# Designing a minibinder for an AcrR family regulator

The starting design is a 72-residue minibinder that lays its third helix across a largely hydrophobic face of the target, an AcrR family transcriptional regulator from Micrococcales. Every structure and binding effect described here is computed rather than measured.

Target sequence: MPSQPRPPAQPVSHRGRRAGHSGTREALLDAARDQFADHGYDGASLRAIASQAQVDPGLIRHFFGSKQDLFNAAMEDRALITDRLMAAIAGPQDGIGARAVDAYLRLWEDEDTSPILMSMVRSAMTTDHGADLINEVIVARLAPHTEIGIDSEPARQITLAGAHLLGVAVSRSILKAPPLVEMSHEELVEALAPMVQETADRVIEALSGRDSGV

Starting binder: MSELKKVMDEYLDERKDKRFENDEDYAAFFLATVRHLKEKFPGVPFSSIQFLFVYFRFASYLKKNGFYKRRR

Binder helix 3 reaches from the target's Thr82 and Ile89 to its Ile158 and Ile204. Helix 2 covers target Met86 and the Ala90–Pro92 loop, while the binder's N-terminus meets the His145–Glu147 loop. Each mutant is compared with the reference, the best design so far.

## 1. I49D

Does I49D retain, exceed or fall short of the reference's predicted binding? It falls short. Ile49, on helix 3, rests against target Ile138 and Leu142, whereas the mutant has no reliable pose. Burying a carboxylate against these hydrocarbon side chains is probably costly.

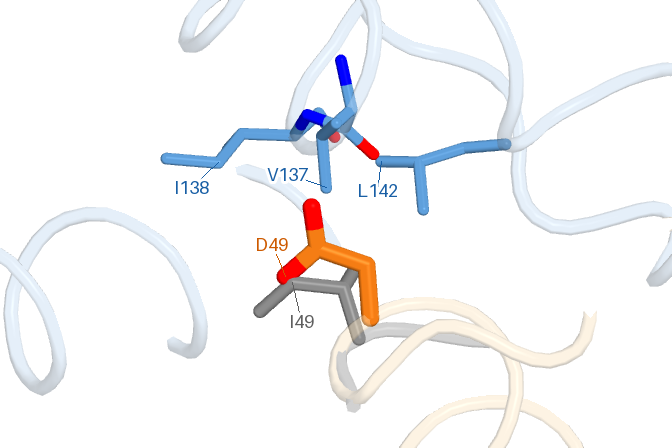
I49D overlaid on the reference pose near target Ile138 and Leu142, with the old side chain gray, the new one orange and target residues blue. Throughout, dashed lines are the polar contacts of just the one model drawn; only those that persist from model to model count as bonds in the text.

## 2. F46N

What is F46N likely to do to binding? Likely nothing. Loop residue Phe46 only grazes target Thr82, and Asn46 only grazes Arg141, so the ring seems to contribute little. The reference stands.

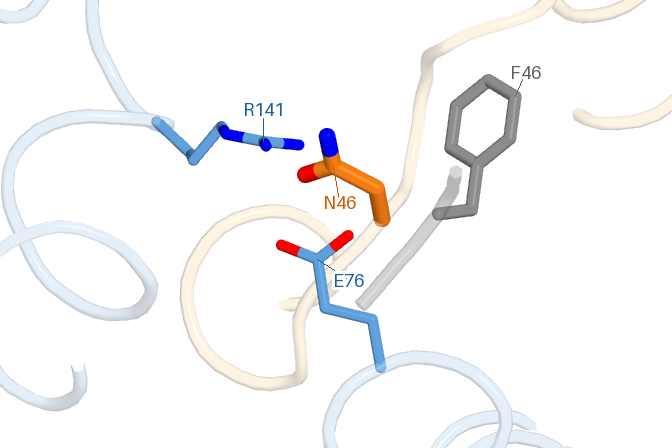
F46N with target Glu76 and Arg141.

## 3. F51L

Does F51L make a better or a worse predicted binder? A better one, which becomes the reference. On helix 3, Phe51 touches target Thr82 and Met86, while leucine keeps only Met86. Elsewhere, binder Arg57 gains a salt bridge to target Glu147, and binder Ile49 leaves Ile138. The smaller hydrophobe may let the helix settle more comfortably.

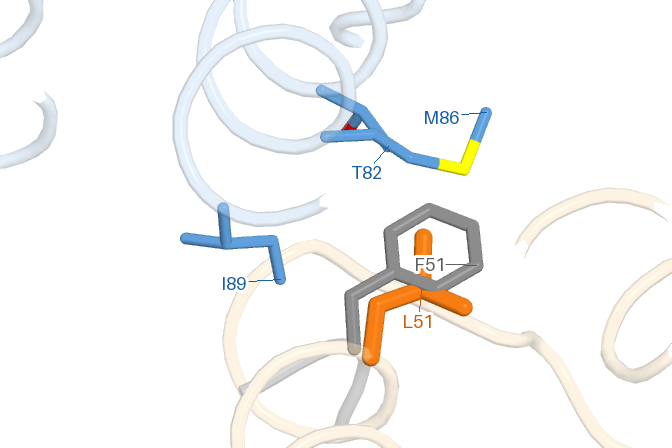
F51L with target Thr82, Met86 and Ile89.

## 4. K5H, Q50S, L51H, Y55M

Is modelled binding worse or better with K5H, Q50S, L51H and Y55M? Far worse, with no dependable pose. In the reference, Lys5 on helix 1 touches target Glu147, Gln50 hydrogen-bonds to the Arg141 backbone, and Leu51 meets Met86. Tyr55 lies against target Ile89 and Ile96 and bonds to the Gly91 and Gln93 backbone. Methionine lacks its hydroxyl, and histidine makes position 51 more polar, but no single substitution can be blamed.

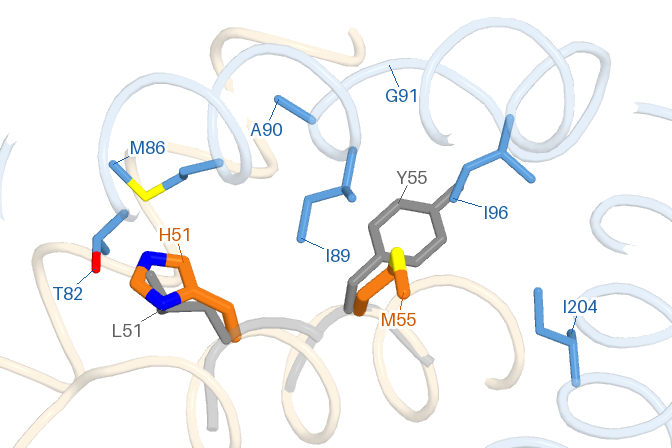
Y55M and L51H overlaid on the reference pose near target Met86, Ile89 and Ile96.

## 5. Q50T

Is the interaction likely to be reinforced by Q50T? No, it is likely left as is, and the reference stays. Threonine gives up the helix 3 glutamine's hydrogen bond to the target's Arg141 backbone, which suggests that bond is dispensable.

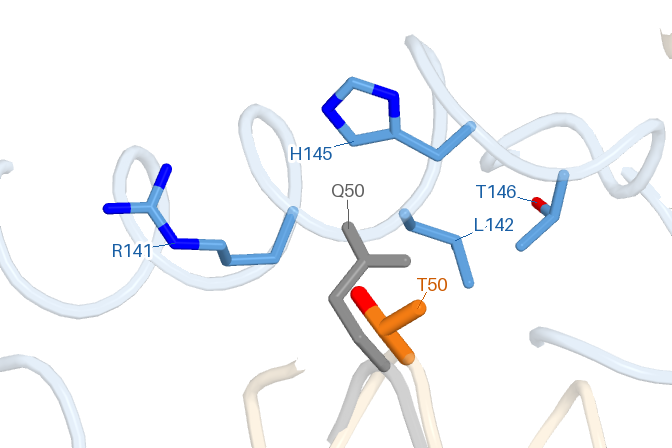
Q50T with target Arg141, Leu142 and His145.

## 6. D23R

Does D23R match, surpass or trail the reference in predicted binding? It trails. Both side chains reach target Pro92 from helix 2, but arginine also comes up against target Arg99. Repulsion between the positive charges is a plausible cause.

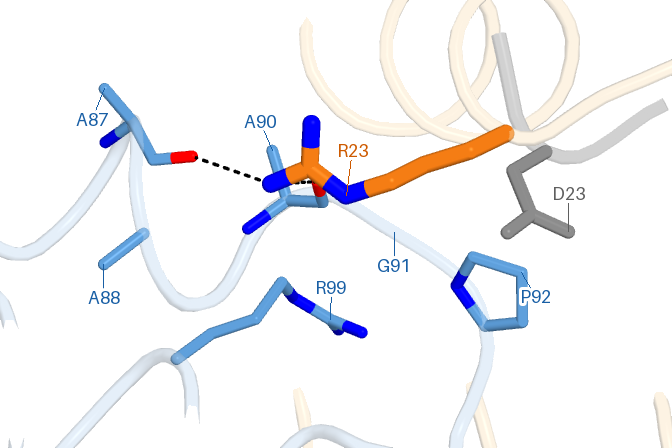
D23R with target Pro92 and Arg99.

## 7. S60A

What is S60A likely to do to binding? Likely enhance it, so this mutant becomes the reference. Ser60, on helix 3, hydrogen-bonds to target Leu207 and Ser208, and alanine simply nestles against both. Binder Phe30 gains contact with target Met86, though binder Phe53 leaves Leu142 and the Arg57 salt bridge disappears. Alanine's preference for helices and easier burial may outweigh the lost bonds.

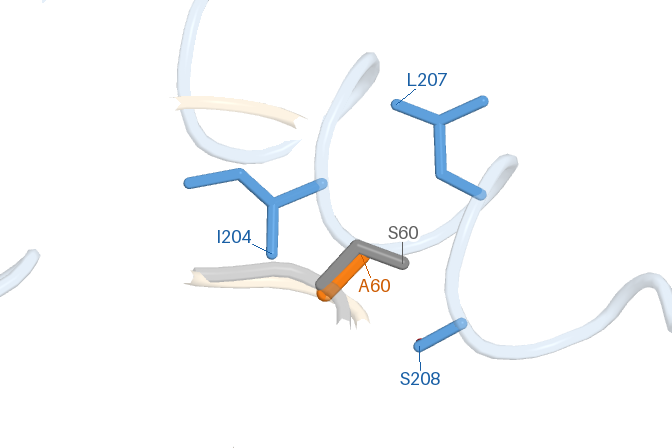
S60A with target Ile204, Leu207 and Ser208.

## 8. A27L, L31M, V34S, Y55G

Do A27L, L31M, V34S and Y55G make a better or a worse predicted binder? A much worse one, whose placement is uncertain. Ala27, Leu31 and Val34 on helix 2 together cover target Met86 and Ala90. Glycine at 55 removes the tyrosine's packing and side-chain hydrogen bonding and may loosen helix 3, although the four effects cannot be separated.

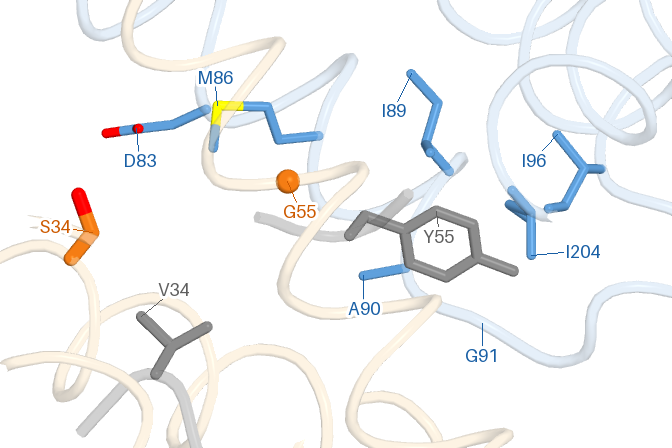
Y55G and V34S with target Met86, Ile89 and Ile96.

## 9. P45D

Is modelled binding worse or better with P45D? Worse. Pro45, in the loop before helix 3, has no lasting target contact, and aspartate merely brushes target Arg78. The contacts do not explain the loss; perhaps proline helps hold the loop's shape.

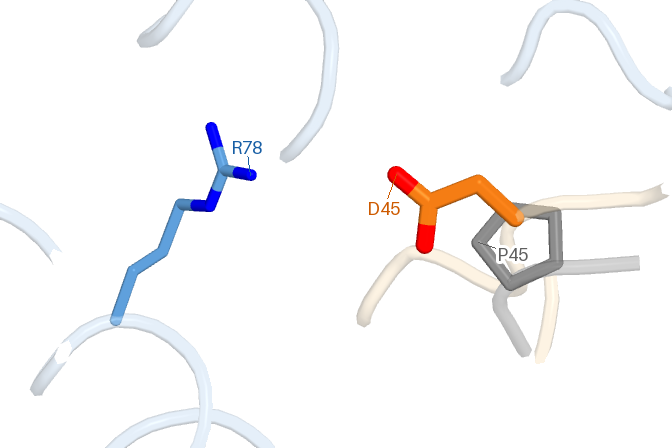
P45D with target Arg78.

## 10. A59F

Is the interaction likely to be reinforced by A59F? No, it is likely undermined severely, and no convincing pose emerges. Ala59 on helix 3 sits directly against target Ile204, probably leaving no room for a ring.

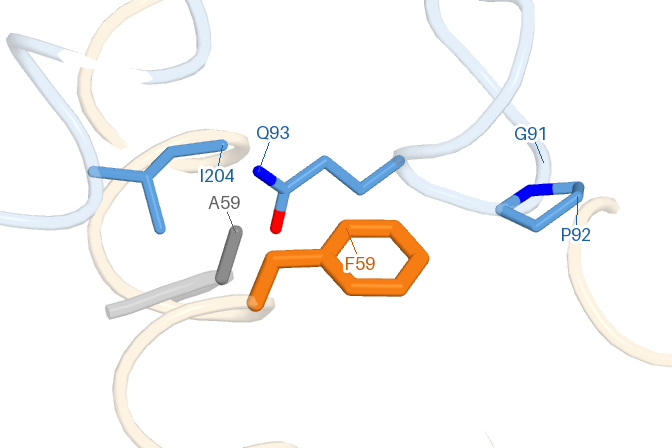
A59F with target Gly91, Pro92 and Ile204.

## 11. V34S

Does V34S retain, exceed or fall short of the reference's predicted binding? It falls short. Valine on helix 2 packs against target Met86, which the smaller, polar serine hardly reaches. Lost hydrophobic cover likely explains this, and may account for part of mutant 8's larger drop.

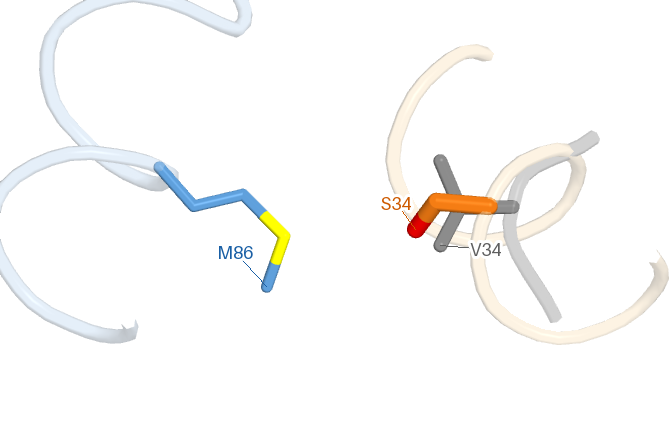
V34S with target Met86.

## 12. L4R, L31Y, S47T, F53I

What are L4R, L31Y, S47T and F53I likely to do to binding? Likely diminish it greatly. Arg4 picks up target Ile148, and Tyr31 adds hydrogen bonds to the Met86 and Ala87 backbone, while Thr47 loses serine's faint contacts. Ile53 keeps target Ile148 but trades Thr146 and Ile158 for Ile150. Hydrogen bonds from binder Ser48 to target Asp77 and binder Tyr55 to target Gln93 also vanish. Helix 3 may sit less well, but no one substitution is shown to be responsible.

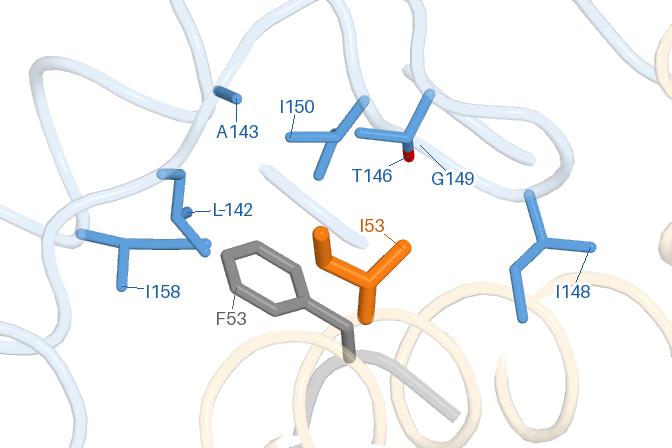
F53I with target Thr146, Ile148, Ile150 and Ile158.

## 13. A59L

Does A59L make a better or a worse predicted binder? A far worse one, without a trustworthy pose. Leucine, like phenylalanine, is hydrophobic but much bulkier than alanine, pointing again to limited space against target Ile204.

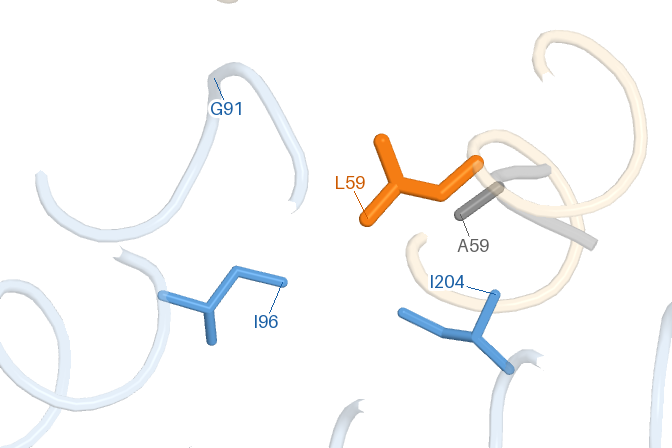
A59L with target Gly91, Ile96 and Ile204.

## 14. L31K, Q50T, L52I, F56L

Is modelled binding worse or better with L31K, Q50T, L52I and F56L? Better, and all four enter the reference. Lys31 retains target Met86 and Ala90, presumably through its hydrocarbon stem, while Thr50 lets go of Leu142 and His145. On helix 3, Ile52 shifts from target Ile89 to Leu85 and Ile158, and Leu56 preserves phenylalanine's contacts with Ile158, Ala200, Val203 and Ile204.

Binder Phe30 now meets target Ile89, binder Ala60 reaches Ile204, and binder Tyr55 adds a bond to the Pro92 backbone. The core may fit more snugly, but the credit is shared; Q50T alone made no predicted difference earlier.

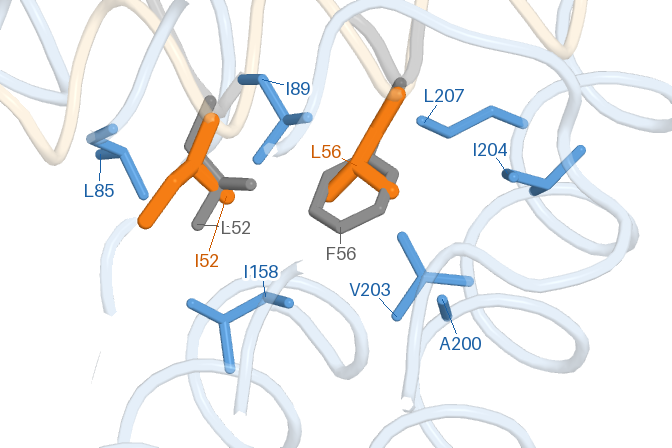
F56L and L52I with target Leu85, Ile158, Val203 and Ile204.

## 15. D23E, K31L, L51Y, L56V

Is the interaction likely to be reinforced by D23E, K31L, L51Y and L56V? No, it is likely weakened sharply, leaving no reliable pose. Glu23 keeps the negative charge by target Pro92, and Leu31 restores an earlier residue. Tyrosine at 51 may crowd target Thr82 and Met86, and valine at 56 may underfill the pocket by Val203 and Ile204, but neither is tested alone.

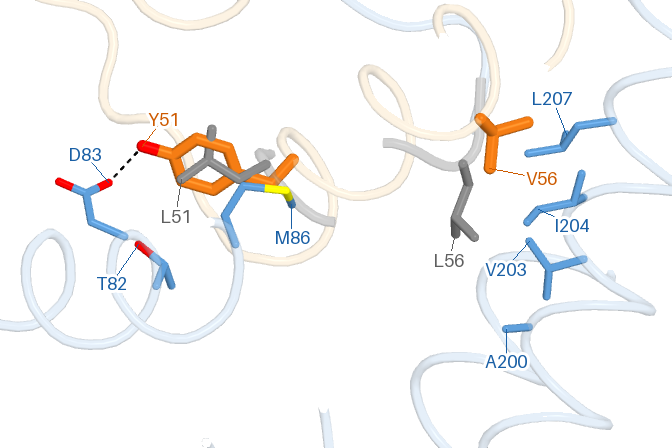
L56V and L51Y with target Thr82, Met86, Val203 and Ile204.

## 16. Y26Q, F46Y, R57Q, K63P

Do Y26Q, F46Y, R57Q and K63P together match, surpass or trail the reference in predicted binding? They trail it. Gln26 still touches target Gly91 and Pro92, and Tyr46 stays peripheral. Gln57 loses arginine's hydrogen bonds to the target's Thr146 and Glu147 backbone. Pro63 removes the salt bridge to target Glu205 and may disrupt helix 3. Either loss could contribute.

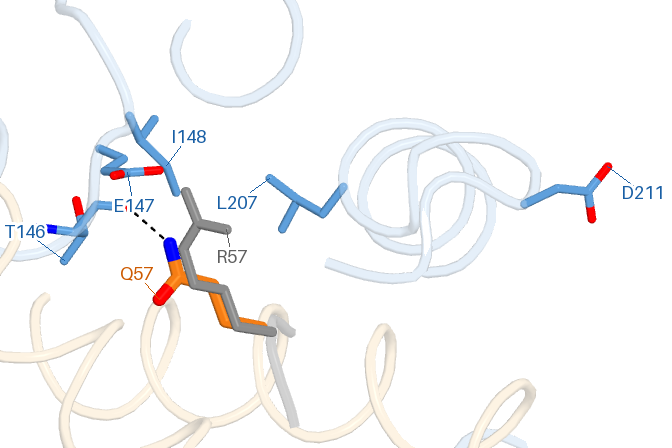
R57Q with target Thr146, Glu147 and Leu207.

## 17. Y55N

What is Y55N likely to do to binding? Likely diminish it. Tyrosine spans target Ile89 and Ile96 and bonds to the Gly91–Gln93 backbone. Asparagine touches only Ile89 and bonds to its backbone, apparently too short to do both of tyrosine's jobs.

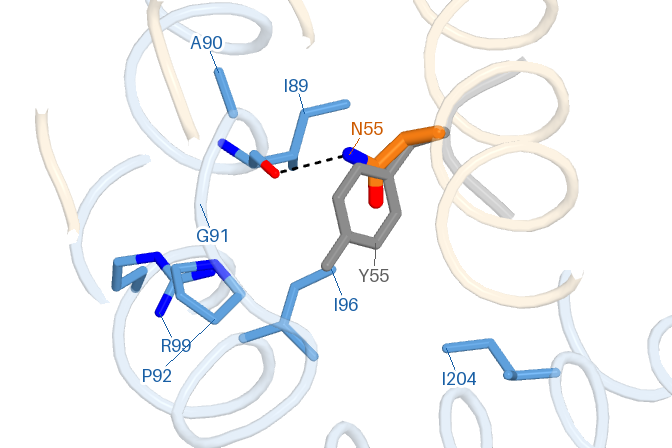
Y55N with target Ile89, Gly91, Pro92 and Ile96.

## What this target wants

Mutant 14 is the best design, carrying L31K, Q50T, F51L, L52I, F56L and S60A. It is predicted to bind far better than the starting design, with a confidently modelled interface.

Final binder: MSELKKVMDEYLDERKDKRFENDEDYAAFFKATVRHLKEKFPGVPFSSITLIFVYLRFAAYLKKNGFYKRRR

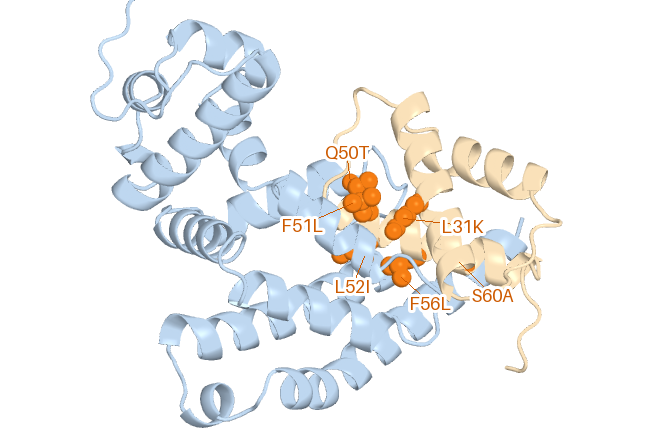
The final complex, with the target pale blue, the binder pale orange and side chains that differ from the start as orange spheres.

The predictions favor a closely fitted, hydrophobic helix 3. Binder Ile49 covers target Leu142, and Leu51 covers Thr82 and Met86. Binder Ile52, Phe53 and Leu56 gather around target Ile158, though their individual contributions are untested. Tyr55 supplies both a ring for target Ile89 and Ile96 and hydrogen bonds to the adjacent loop. Alanine suits binder positions 59 and 60, facing target Ile204 and Leu207, and on helix 2, Val34 helps cover target Met86.

At the rim, the favored design keeps Pro45 in its loop, Arg57 bonded to the target backbone and Lys63 paired with target Glu205, while binder positions 46 and 50 tolerate the smaller polar residues tried. The predictions argue against bulk at binder position 59, short polar side chains at 34, 49 and 55, and positive charge at 23, beside the target's Arg99.